Editing a minibinder against a Flavobacteriaceae response regulator

The starting design is an 85-residue minibinder that lays two helices against a DNA-binding response regulator from Flavobacteriaceae. Nothing here comes from measurement: structures and outcomes alike are predictions.

Target sequence: MPQKNNLHIIIAEDDNDDADVIFETFNQNPNFGKVSLVANGEELLNYLKDTANESPDVILTDINMPIVDGIEALQQILNNSDLKDIPCFVYSTSINPSYKEKCDDLGVKAYLIKPYSFEAFAEIPKTILSIIQA

Starting binder: HPLTPYEARKKAYAAKNLKKWTASIAEEKIMLEASKAALARHIREHGNGQPAKRRTAEEWVDWYKEDIIRKTNKYNDLYAVYVAM

The binder's first helix covers the target's Val21, Tyr116, Phe118 and Phe121 and forms salt bridges with the acidic residues around them. Its second helix follows the target from Thr93 to Ser98. Every edit is in the binder, and each mutant is built from and compared with the best so far, the working design.

What happens with lysine 10 to leucine and lysine 71 to tyrosine? Lys10 rests on the target's Phe118 and pairs with its Glu119, while Lys71 grazes its Thr93 and Ser94. The mutant is predicted to bind worse and has no reliable pose. The missing salt bridge may matter, but either edit could be responsible.

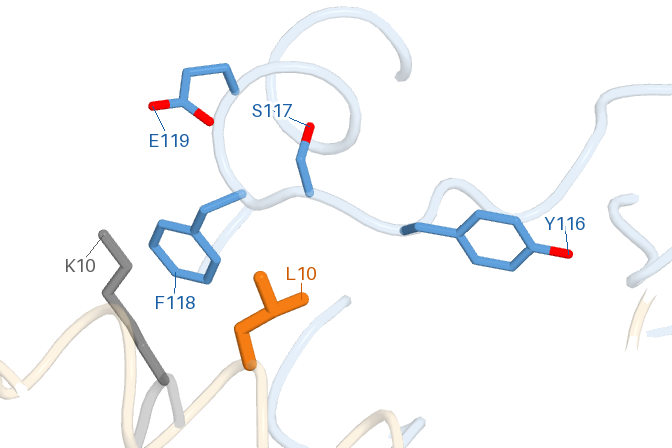
Lysine 10 to leucine, with the old side chain gray, the new one orange, and target residues including Phe118 and Glu119 blue. Only one of the repeated predictions is pictured each time, with dashes for its possible hydrogen bonds; the text counts only contacts that most of the models share.

How about aspartate 67 to lysine with lysine 74 to isoleucine? Asp67 only brushes the target's Ser94, and Lys74 lies against its Tyr116. This pair is inferior by the score. The mutant cannot be placed with confidence, so its contacts offer no explanation.

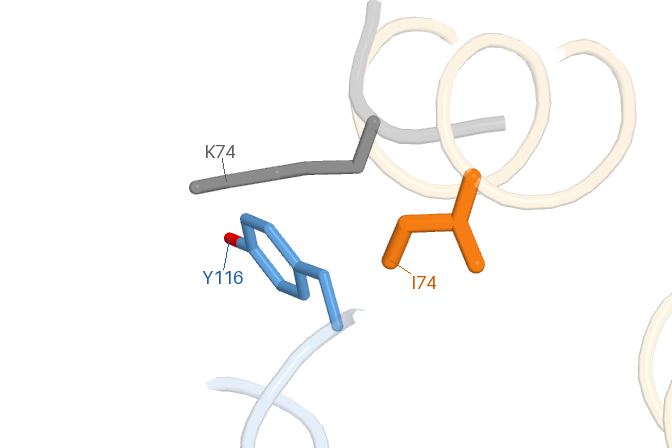
Lysine 74 to isoleucine beside the target's Tyr116.

What do arginine 9 to glycine and tyrosine 13 to glutamate do? Arg9 pairs with the target's Glu24 and touches its Phe118. Tyr13 nestles among the target's Asp17, Val21, Tyr116, Phe118 and Phe121 and hydrogen-bonds to its Asp18. Predicted binding is worse, with no dependable pose. Plausibly, glutamate is repelled by the acidic surroundings, while glycine gives up a salt bridge and loosens the helix.

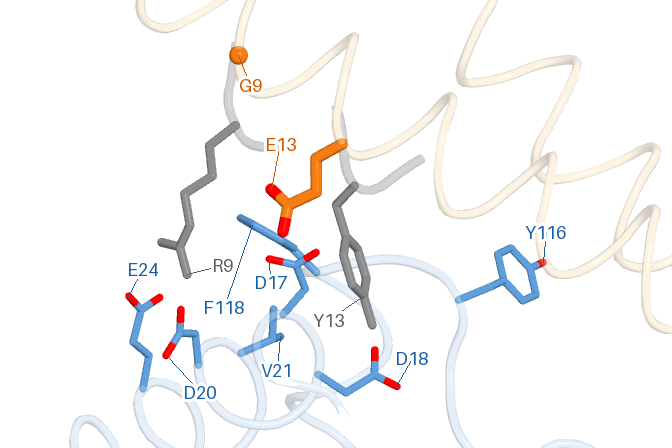
Arginine 9 to glycine and tyrosine 13 to glutamate, laid onto the working design's pose near the target's Asp18, Val21, Glu24 and Phe118.

What follows from tryptophan 63 to lysine alone? Trp63 spans the target's Ile95, Asn96 and Pro97 and hydrogen-bonds to the Ile95 backbone. The mutant is predicted to bind worse. Its placement is uncertain, but a thin, charged chain is probably a poor substitute for a broad ring here.

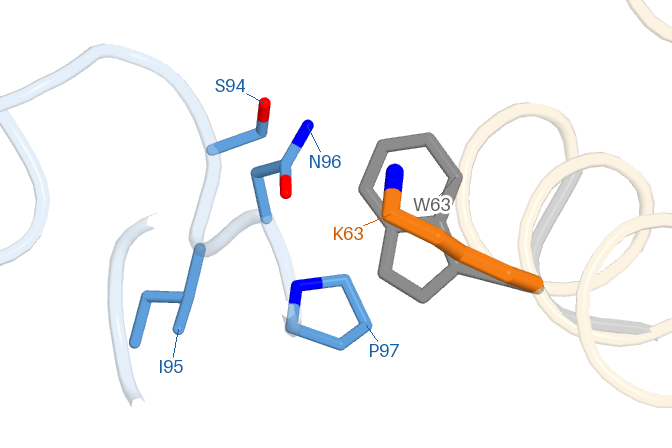
Tryptophan 63 to lysine, laid onto the working design's pose beside target residues Ser94 to Pro97.

How do arginine 9 to alanine and lysine 10 to threonine fare? Both original residues touch the target's Phe118, and they pair with its Glu24 and Glu119, respectively. By the score the result is inferior, and no trustworthy pose emerges. Short, neutral side chains cannot make those salt bridges and likely cover less of the ring.

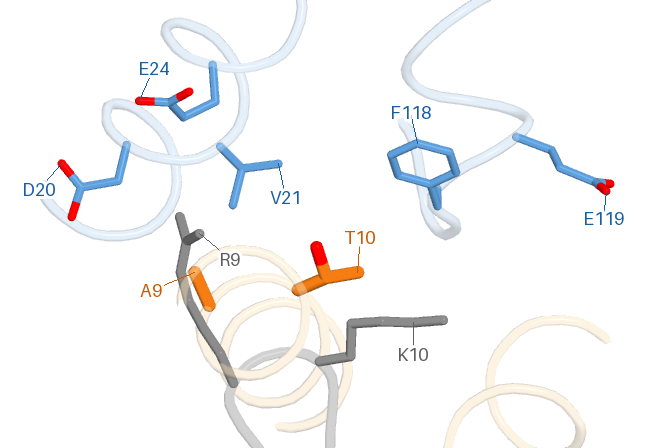
Arginine 9 to alanine and lysine 10 to threonine near the target's Glu24, Phe118 and Glu119.

What about tyrosine 13 to leucine with asparagine 17 to phenylalanine? Tyr13 links the target's hydrophobic patch to its Asp18, while Asn17 leans on its Tyr116 and hydrogen-bonds to that residue's backbone. Binding is predicted to be worse, and the pose is unresolved. Neither new side chain can form those hydrogen bonds, which may be the cost.

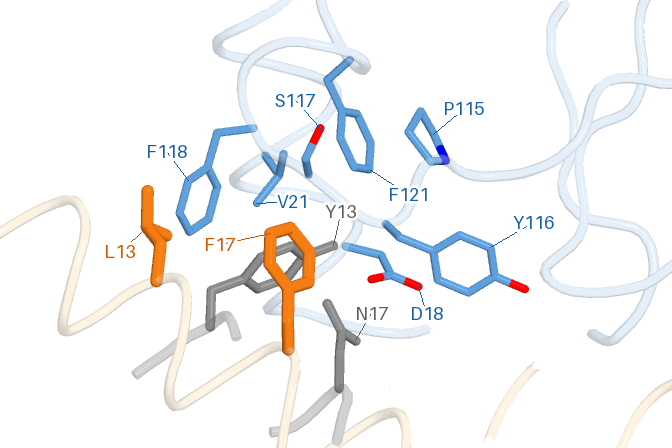
Tyrosine 13 to leucine and asparagine 17 to phenylalanine near the target's Asp18, Val21, Tyr116 and Phe118.

What comes of serine 24 to glutamate and tryptophan 63 to phenylalanine? Ser24 has no lasting contact with the target, and Trp63 covers target residues Ile95 to Pro97. This mutant is predicted to bind far better and becomes the working design.

The binder's new Glu24 hydrogen-bonds to the target's Thr93, and Phe63 lies along target residues Ser94 to Pro97. Elsewhere, the binder's Lys71 settles against Thr93, while its Lys20 leaves the target's Asp18 and sits near the like-charged target Lys114. An added polar contact and a compact ring could both help, though their shares cannot be separated. Tryptophan's hydrogen bond appears dispensable.

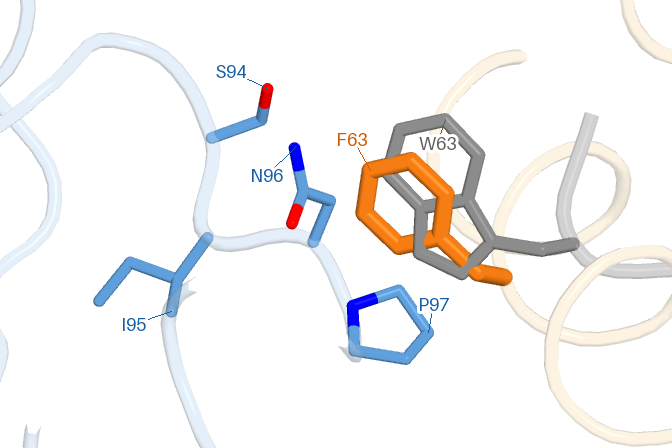
Tryptophan 63 to phenylalanine beside the target's Ser94, Ile95, Asn96 and Pro97.

Where do tyrosine 13 to phenylalanine and tryptophan 21 to lysine lead? Tyr13 still hydrogen-bonds to the target's Asp18 from the hydrophobic patch, and Trp21 rests on the target's Tyr116. The mutant is far inferior by the score and cannot be positioned reliably. The lost hydroxyl, a charge in place of a hydrophobic side chain, or both may be responsible.

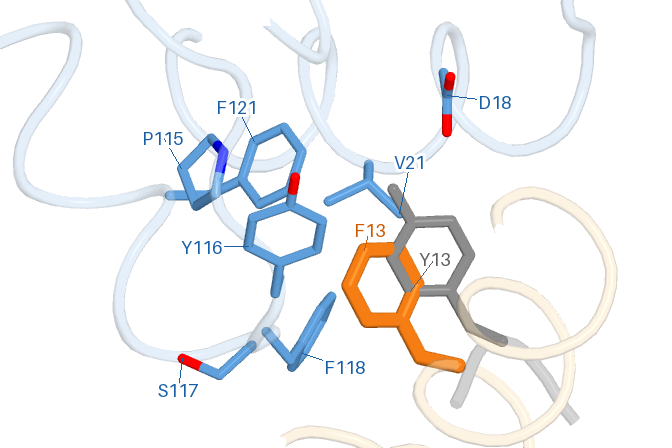
Tyrosine 13 to phenylalanine among the target's Asp18, Val21, Phe118 and Phe121.

What if glutamate 59 to valine accompanies lysine 74 to isoleucine? Glu59 hardly reaches the target's Pro97, and Lys74 contacts its Tyr116. Predicted binding is better, so both edits join the working design. Val59 now sits against Pro97 and Ile74 keeps the Tyr116 contact. Valine plausibly suits the nonpolar proline ring, although neither edit is isolated. The result also points toward aspartate 67 to lysine as the trouble in the earlier pairing.

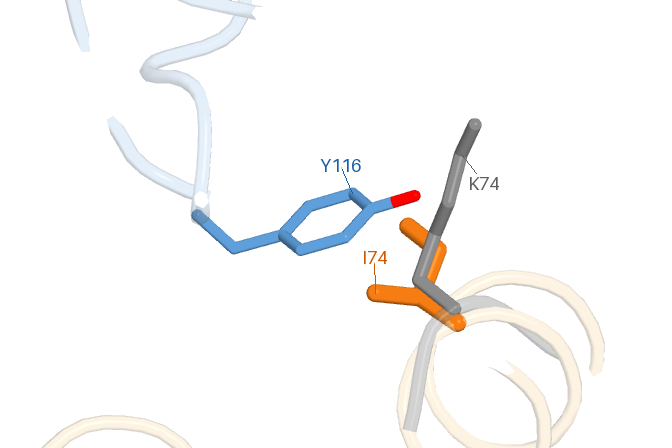
Lysine 74 to isoleucine next to the target's Tyr116.

Does isoleucine 74 to threonine change anything? Ile74 lies against the target's Tyr116. The two designs are about level by the score, and isoleucine stays. Thr74 holds the same contact, and the binder's Arg70 picks up one with the target's Ile113. This position seems not to need a strongly hydrophobic residue.

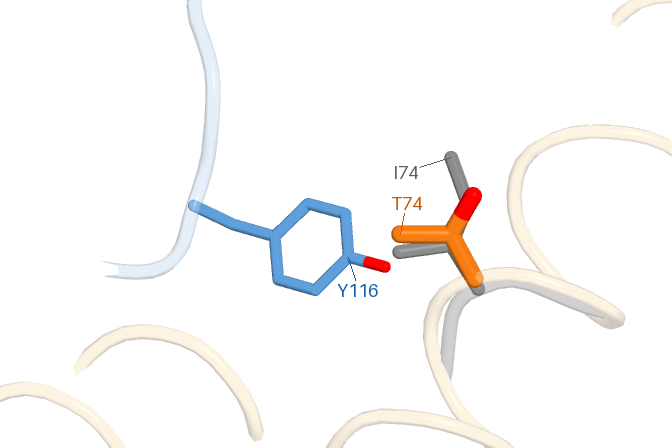
Isoleucine 74 to threonine beside the target's Tyr116.

What is the effect of lysine 10 to glutamate with asparagine 17 to serine? Lys10 engages the target's Phe118 and Glu119, and Asn17 bonds to its Tyr116 backbone. The mutant is predicted to bind worse. Glu10 still touches Phe118 but makes no salt bridge, and Ser17 only skims Tyr116. Losing two polar links probably outweighs the added packing of the binder's Glu24 against the target's Thr93.

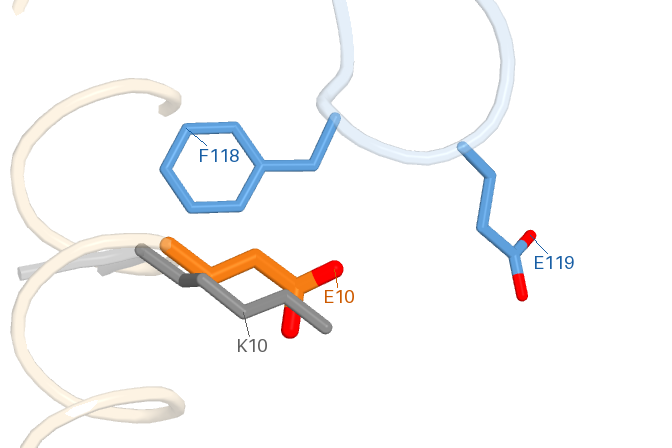
Lysine 10 to glutamate near the target's Phe118 and Glu119.

How does the design respond to lysine 10 to isoleucine and arginine 70 to isoleucine? Lys10 meets the target's Phe118 and Glu119, while Arg70 hydrogen-bonds to its Thr93 backbone. Predicted binding is far worse, with no credible pose. Isoleucine can supply neither the salt bridge nor the hydrogen bond, so each helix may lose an anchor.

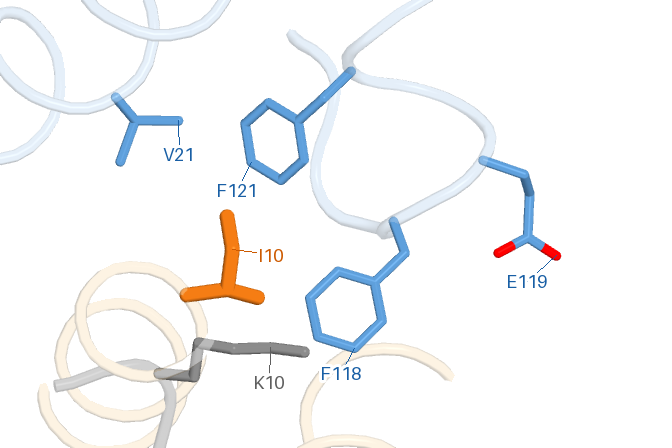
Lysine 10 to isoleucine with the target's Val21, Phe118, Glu119 and Phe121.

And lysine 16 to asparagine with isoleucine 74 to glutamate? Lys16 bridges the target's Asp15 and Asp17, and Ile74 touches its Tyr116. This mutant is predicted to bind about equally well, and neither edit is kept. Asn16 hydrogen-bonds to Asp17 and Glu74 stays on Tyr116, while the binder's Asp67 and Lys71 lose hydrogen bonds to the target's Ser94. New contacts may compensate, including a salt bridge from the binder's Lys20 to the target's Asp15.

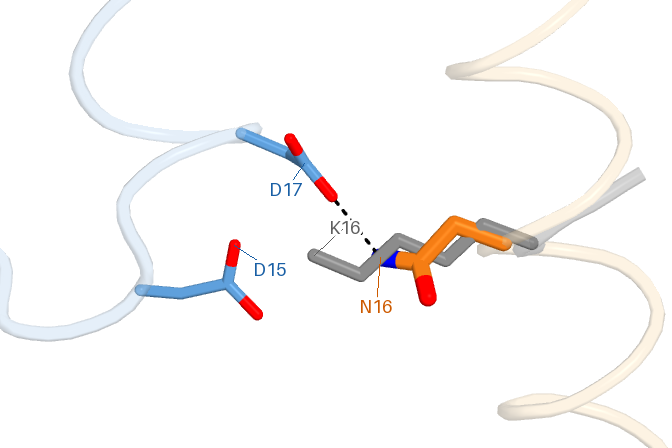
Lysine 16 to asparagine beside the target's Asp15 and Asp17.

What does tryptophan 21 to leucine do by itself? In the working design, Trp21 now leans on the target's Thr93. The mutant is superior by the score, and the edit is carried forward. Leu21 contacts the target's Tyr116, which also gains packing from the binder's Asn17 and a hydrogen bond from the binder's Glu24. The binder's Lys71 and Leu78 give up packing against Thr93 and Tyr116, respectively. The smaller side chain likely lets the first helix fit more closely around that tyrosine.

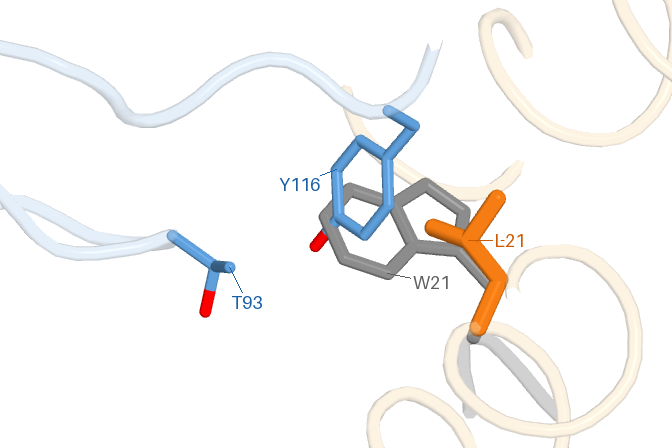
Tryptophan 21 to leucine with the target's Thr93 and Tyr116.

How about tyrosine 6 to histidine with lysine 16 to arginine? Tyr6 rests on the target's Phe118, and Lys16 pairs with its Asp15 and Asp17. Predicted binding is essentially unchanged, so the working design stands. His6 keeps the ring contact, and Arg16 holds both salt bridges while adding one to the target's Asp18. Both edits preserve much of the original chemistry, which may explain the tie.

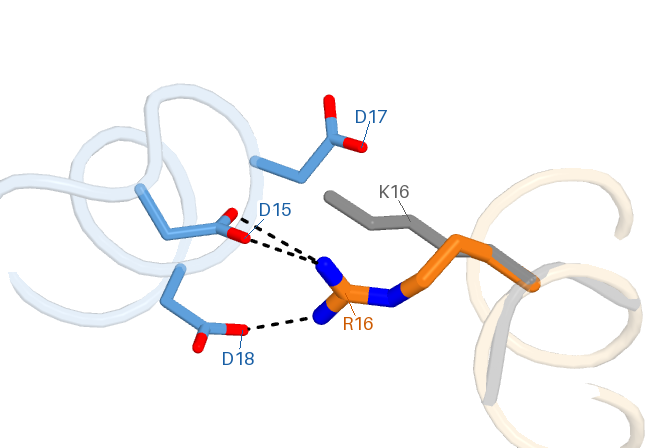
Lysine 16 to arginine near the target's Asp15, Asp17 and Asp18.

What happens with asparagine 17 to glutamate? Asn17 touches the target's Tyr116 and hydrogen-bonds to its backbone. The score marks this mutant as inferior. Glu17 keeps the packing but loses the bond and sits near the target's negative Asp18, while the binder's Glu28 loses a hydrogen bond to the target's Ser94. Repulsion probably adds to the cost of the missing bonds.

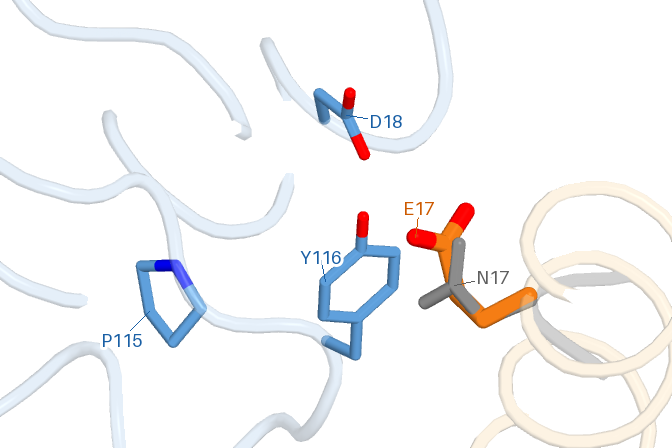
Asparagine 17 to glutamate near the target's Asp18, Pro115 and Tyr116.

How does asparagine 17 to aspartate compare? Aspartate has nearly the shape of the asparagine that bonds to the target's Tyr116 backbone. The mutant is predicted to bind far worse. The new side chain touches Tyr116 without the hydrogen bond, and the binder's Tyr13 loses contact with the target's Ser117, although its Lys16 gains a salt bridge to the target's Asp18. The likely reason is that an amide can donate a hydrogen bond and a carboxylate cannot.

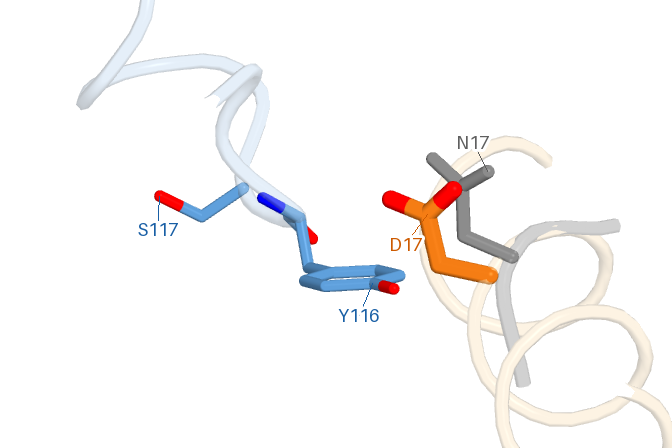
Asparagine 17 to aspartate beside the target's Tyr116 and Ser117.

The best design overall carries serine 24 to glutamate, tryptophan 63 to phenylalanine, glutamate 59 to valine, lysine 74 to isoleucine and tryptophan 21 to leucine. It is predicted to bind far better than the start, with a confidently modelled interface.

Final sequence: HPLTPYEARKKAYAAKNLKKLTAEIAEEKIMLEASKAALARHIREHGNGQPAKRRTAEVWVDFYKEDIIRKTNIYNDLYAVYVAM

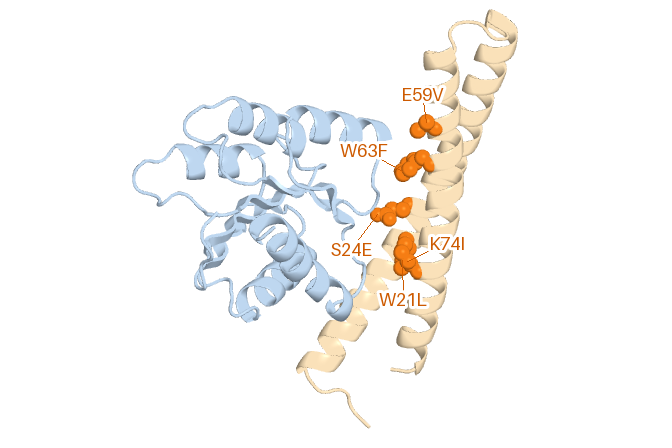
The final complex, with the target pale blue, the binder pale orange, and side chains that differ from the start as orange spheres.

On the binder's first helix, the predictions favor side chains that combine packing with a polar link: Tyr13 on the hydrophobic patch, Asn17 at the target's Tyr116 backbone, and the long, positive Arg9 and Lys10 reaching across the target's Phe118 to its glutamates. The case for Asn17 is firmest, since the others change only in paired edits. The predictions also prefer leucine to tryptophan at binder position 21, alongside a glutamate at 24 that reaches the target's Thr93 and Tyr116.

On the second helix, they favor nonpolar cover for the target's Pro97, supplied by Val59, Phe63 and the unedited Trp60, with Asp67 and Arg70 kept for hydrogen bonds to the neighboring target loop. Binder positions 6, 16 and 74 appear more forgiving. The changes to avoid are an acid at binder position 17, lysine at 63 and, less certainly, any edit that removes the positive charge at 9 or 10 or the tyrosine at 13.